# Reviewing a helical minibinder against a DUF3024 protein

The target is a DUF3024 domain-containing protein from Alphaproteobacteria: MYDLRMLYDETVARIEAFDDANGGGVGSYKNKGSCHLYLLETEAPIARLKPTGNGDEVRLGYWSHRRKWEDIDDMGGVVMPLDDALEFIANEAIFWTWT

The starting design is a 78-residue, three-helix minibinder: MSIYEKSEELFNESDEELEIAKKKNSKELPILLLRYYILLDKIEHAMETAKKEDEEMLRKIYDIAFERYEEIKEILDQ

The binder's second helix lies across a hydrophobic patch formed by target Y62, I72, V78, F88, I94 and F95. Target loops add polar H65, D74 and E92, along with M75 and W98. All structures and outcomes here are computed, with no measured affinities behind them. Each mutant is compared with the template, the leading design at that point.

## 1. Y37L + E44K

Binder Y37 rests against target Y62, I72 and D74, while E44 grazes target H65. Predicted affinity falls, and the template stays. The mutant has no reliable modelled placement, so contacts cannot show which substitution is responsible.

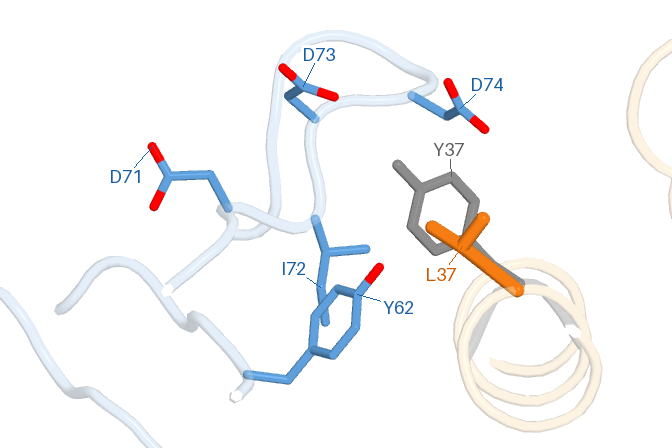
Y37L beside target Y62, I72 and D74, with the old side chain gray, the new one orange and target residues blue. Each close-up shows one of several predicted models, with close polar atoms joined by dashes; the text counts only contacts that most of the models share.

## 2. I38Q + E44K + E48G

Binder I38 sits among target Y62, I72, I94 and F95; E44 and E48 only brush H65. This mutant is a poorer predicted binder and cannot be docked with confidence. A polar amide probably suits that hydrophobic patch badly, although E44K, shared with mutant 1, is also suspect.

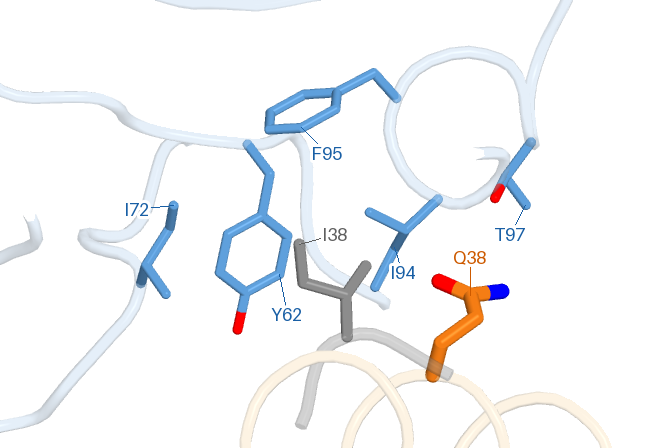
I38Q among target Y62, I72, I94 and F95.

## 3. I31K + H45Y

On helix 2, I31 touches target F88 and H45 touches target H65. Predicted affinity rises, and both substitutions enter the template. K31 reaches M80 as well as F88, while Y45 keeps the H65 contact. Lysine's long hydrocarbon stem may cover more of the patch's edge while leaving its charge in water, though either substitution could supply the gain.

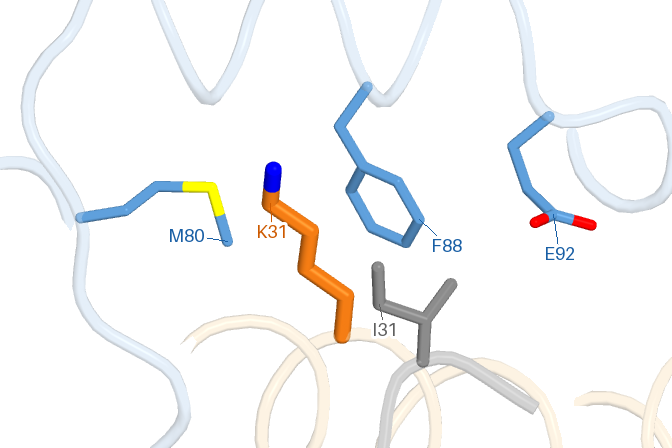
I31K near target M80, F88 and E92.

## 4. D41N + E48Q

Binder D41 lies against target Y62, S64 and H65, hydrogen bonding to both the backbone and side chain of H65. E48 is at the fringe of H65. Predicted affinity decreases sharply, and no dependable pose emerges. Both substitutions remove a negative charge, but D41N is the likelier cause, since it swaps an accepting oxygen for a donor group in a close network.

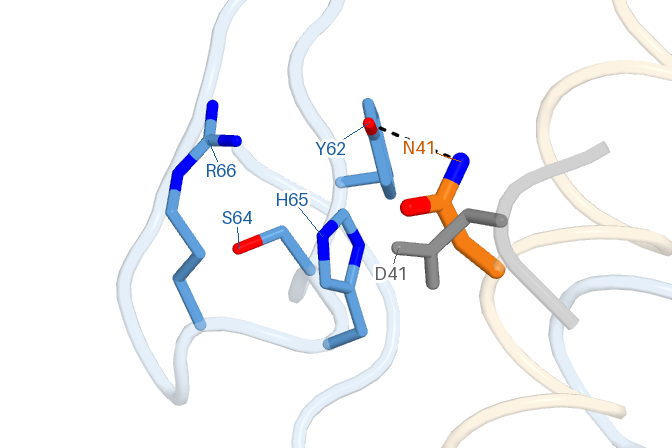
D41N beside target Y62, S64, H65 and R66.

## 5. K6M + Y37A

In the template, K6 on helix 1 touches target W98, and Y37 meets Y62, D71 and I72. The mutant is predicted to bind more tightly and becomes the template. M6 lies against T97, A37 still touches Y62 and I72, and binder L34 gains Y62. A small residue at 37 may let the helix settle closer, though M6 could also contribute.

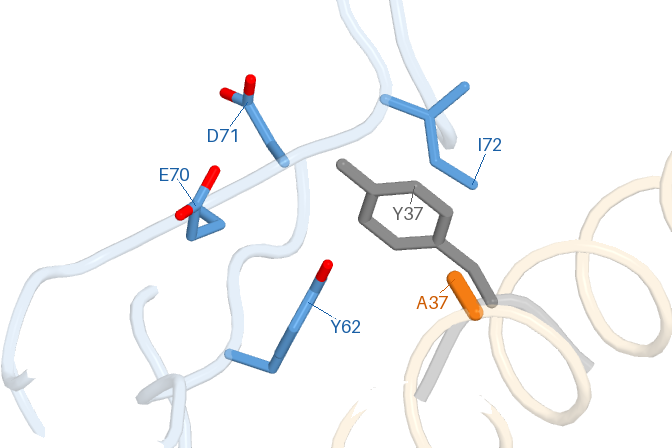
Y37A near target Y62, D71 and I72.

## 6. P30K + I38L + E48N

Binder P30 skims target V78, I38 contacts Y62, I94 and F95, and E48 now hydrogen bonds to H65. Predicted affinity decreases, so none is kept. K30 gains hydrogen bonds to the backbone of M75 and G77, and L38 keeps the same partners, but N48 loses the H65 bond. That loss, or leucine's different shape, may outweigh the additions.

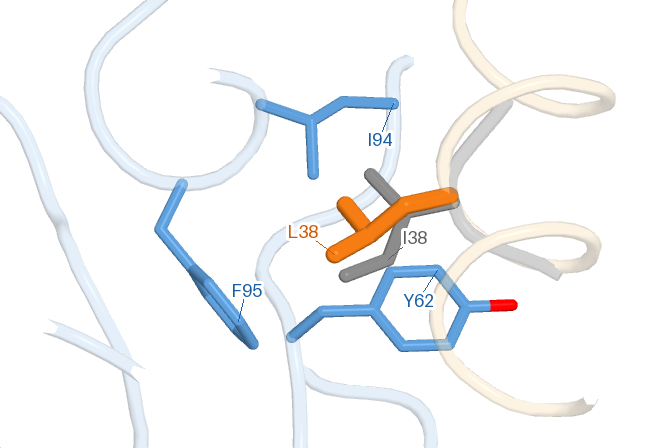
I38L against target Y62, I94 and F95.

## 7. L29F + I38M + Y69F

Binder L29 has no lasting target contact, I38 occupies the hydrophobic patch, and Y69 on helix 3 grazes target I72. Predicted affinity is essentially unchanged, and the template stands. M38 keeps Y62, I94 and F95, suggesting that flexible methionine can stand in for isoleucine. Neither phenylalanine adds a contact.

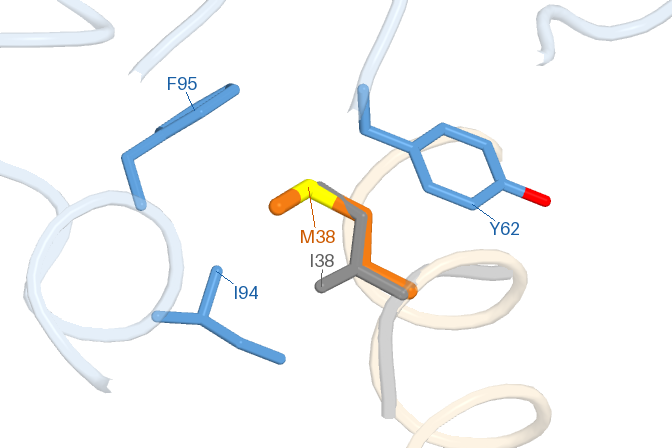
I38M against target Y62, I94 and F95.

## 8. I38F + D41Q + K73N

Here I38 contacts the patch, D41 holds target H65, and K73 forms a salt bridge with target D74. The mutant is predicted to bind far more weakly and is dropped. Its pose is uncertain. A rigid ring at 38 and a longer, neutral residue at 41 could each disturb the center of the interface.

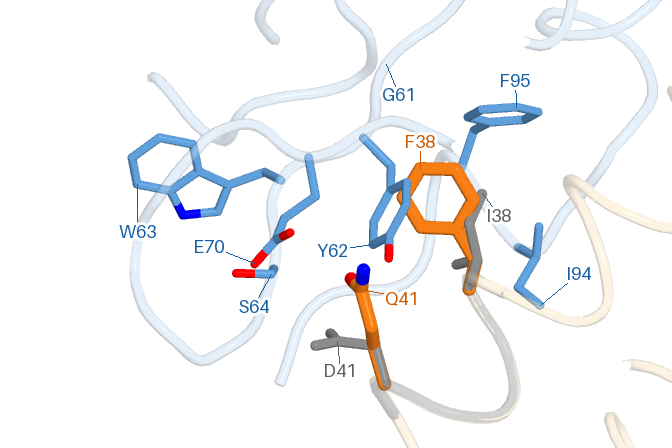
D41Q and I38F, laid onto the template's pose, near target Y62, S64, I94 and F95.

## 9. Y69I + K73M

On helix 3, Y69 lightly touches target I72 and K73 pairs with D74. Predicted affinity holds about level, so the template remains. I69 loses touch with the target, while M73 lies against D74 and M75. The salt bridge seems dispensable, perhaps because nonpolar contact replaces it.

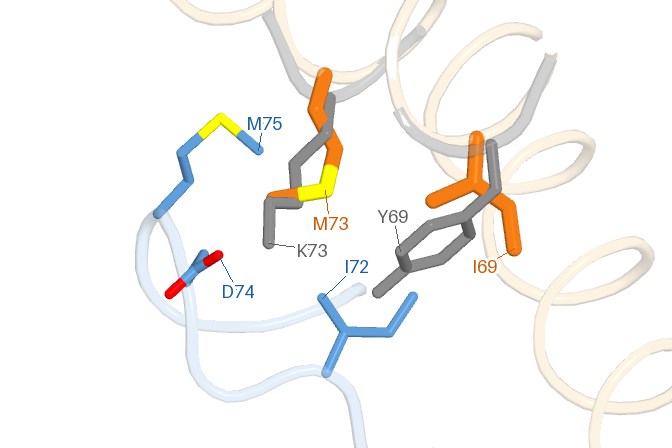
K73M and Y69I near target I72, D74 and M75.

## 10. R35V + I38M + L40I

Binder R35 touches target F88 and forms a salt bridge with E92; I38 sits in the patch, and L40 makes no consistent contact. The result is a better predicted binder, and all three are carried forward. V35 touches F88, E92 and I94, while M38 retains isoleucine's partners. Since I38M was part of a neutral mutant, hydrophobic contact at 35 is a plausible, though unisolated, source of the gain.

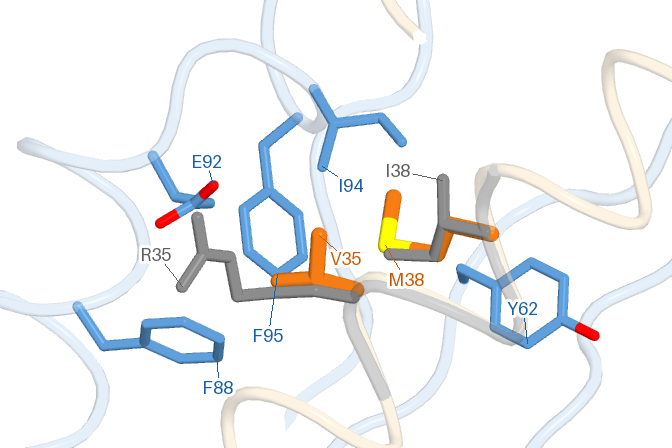
R35V and I38M with target Y62, F88, E92, I94 and F95.

## 11. E8K + K42L + M57K

Binder K42 touches target I94 and hydrogen bonds to the backbone of T97; E8 and M57 have no regular target partners. Predicted affinity increases, making this the template. L42 only brushes T97 and W98, but binder L10 gains A93 and I94. Helix 1 may seat better, although binder E17 now approaches the like-charged target E92. The contacts do not clearly explain the gain.

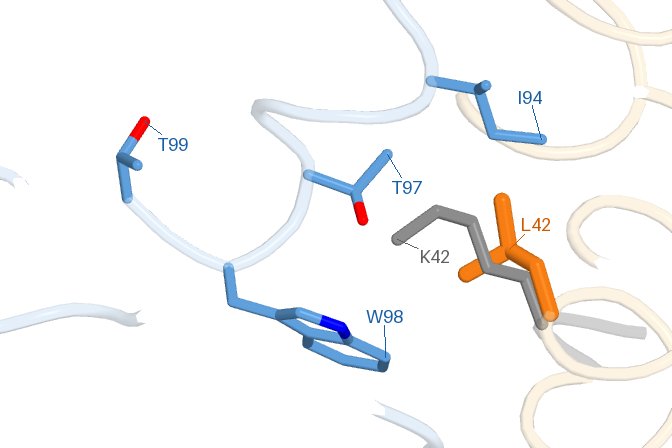
K42L near target I94, T97, W98 and T99.

## 12. L33I + L39F

Binder L33 rests on target I72, and L39 on I94. The mutant is predicted to bind more weakly and is set aside. Both new residues keep those partners, but on helix 1, M6 loses T97 and L10 loses A93 and I94. The bulkier F39 may push that helix away.

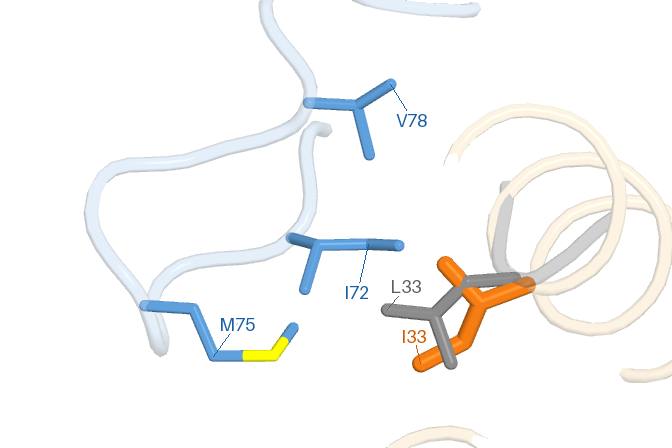
L33I near target I72, M75 and V78.

## 13. M6K + L29F + Y69F

Binder M6 touches target T97, L29 remains outside the interface, and Y69 now contacts I72 and hydrogen bonds to D74. Predicted affinity hardly moves, and the template is retained. K6 and F69 only graze their partners, and the D74 hydrogen bond disappears. These peripheral contacts appear to matter little, which points toward Y37A as the useful substitution in mutant 5.

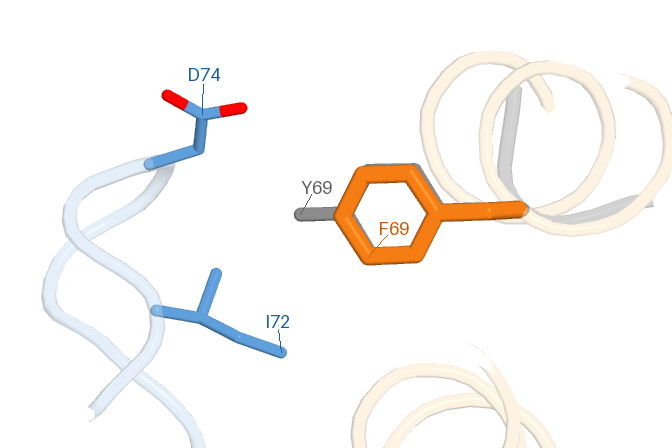
Y69F beside target I72 and D74.

## 14. L34V + M38F + L76Y

Binder L34 nestles among target L60, Y62, I72, V78 and F95. M38 contacts Y62, I94 and F95, and L76 skims M75. Predicted affinity falls, leaving the template in place. V34 reaches only L60 and V78, F38 trades F95 for T97 and W98, and Y76 settles on M75. The central patch is probably less well filled.

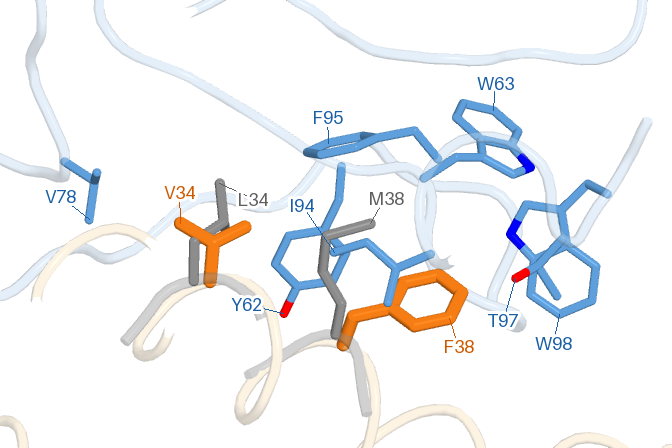
L34V and M38F with target Y62, V78, I94, F95 and W98.

## 15. K31V + A37I

Binder K31 spans target M80 and F88, and A37 touches I72. This is a much poorer predicted binder, and it is discarded. V31 loses M80, while I37 touches Y62 as well as I72. Both substitutions run against earlier gains, suggesting that 31 needs reach, that 37 is better left small, or both.

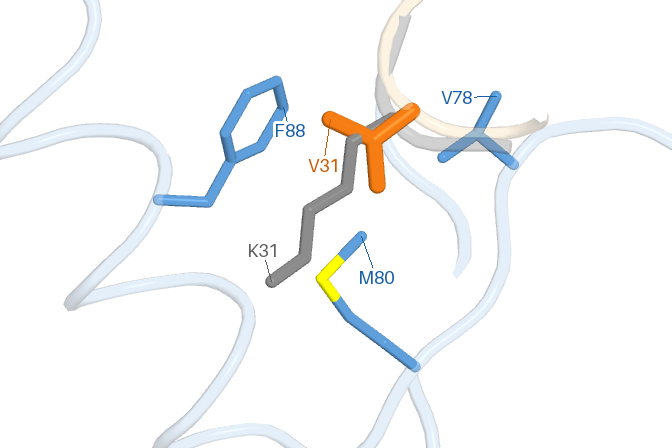
K31V near target V78, M80 and F88.

## 16. P30I + D41E + L76W

Binder P30 and L76 graze target V78 and M75 respectively, while D41 hydrogen bonds to H65. Predicted affinity drops steeply, and the template stays. I30 reaches V78, M80 and F88, W76 meets V78, and E41 bonds to H65 and W98. However, the binder shifts, and helix 1 loses A93, I94 and T97. Glutamate preserves the charge, so its extra length, or the added bulk elsewhere, may force a poorer fit.

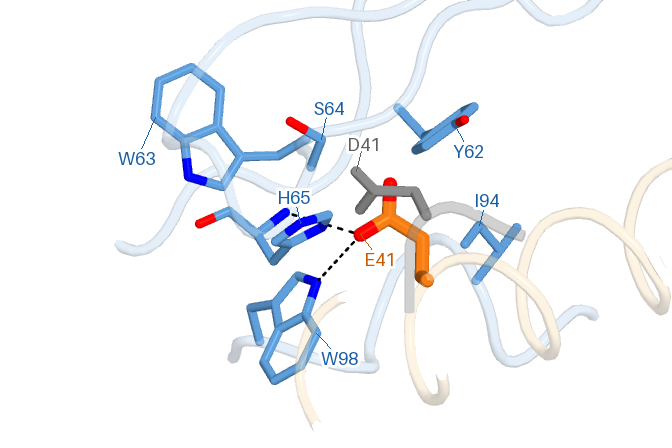
D41E near target Y62, S64, H65, I94 and W98.

## The resulting design

The best design overall is mutant 11: MSIYEMSKELFNESDEELEIAKKKNSKELPKLLLVYAMLIDLIEYAMETAKKEDEEKLRKIYDIAFERYEEIKEILDQ

It carries K6M, E8K, I31K, R35V, Y37A, I38M, L40I, K42L, H45Y and M57K. It is predicted to bind far more tightly than the start, with a confidently modelled interface.

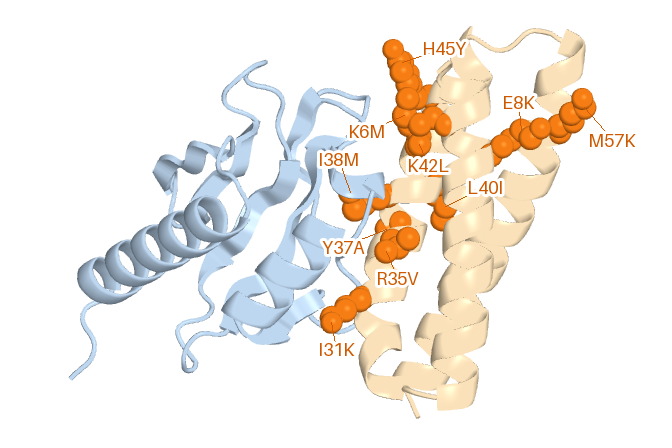
The final complex, with the target pale blue, the binder pale orange and side chains that differ from the start as orange spheres.

## What the target wants

The predictions favor an interface carried by binder helix 2, though every substitution was tested alongside others. Leucine at 34 and methionine or isoleucine at 38 fill the patch around target Y62 and F95. Aspartate at 41 secures H65, with Y45 and E48 alongside. The favored designs pair a long side chain at 31, reaching M80 and F88, with valine at 35 and alanine at 37. L39 leaves room for L10 to meet A93 and I94, while positions 6, 69 and 73 are more permissive.

The predictions argue against replacing D41, even with asparagine, glutamine or glutamate. They also disfavor a polar or aromatic residue at 38, shortening 31 or 34, adding bulk at 37 or 39, and lysine at 44. Extra contacts at 30 or 76 do not rescue a mutant whose central residues are also changed.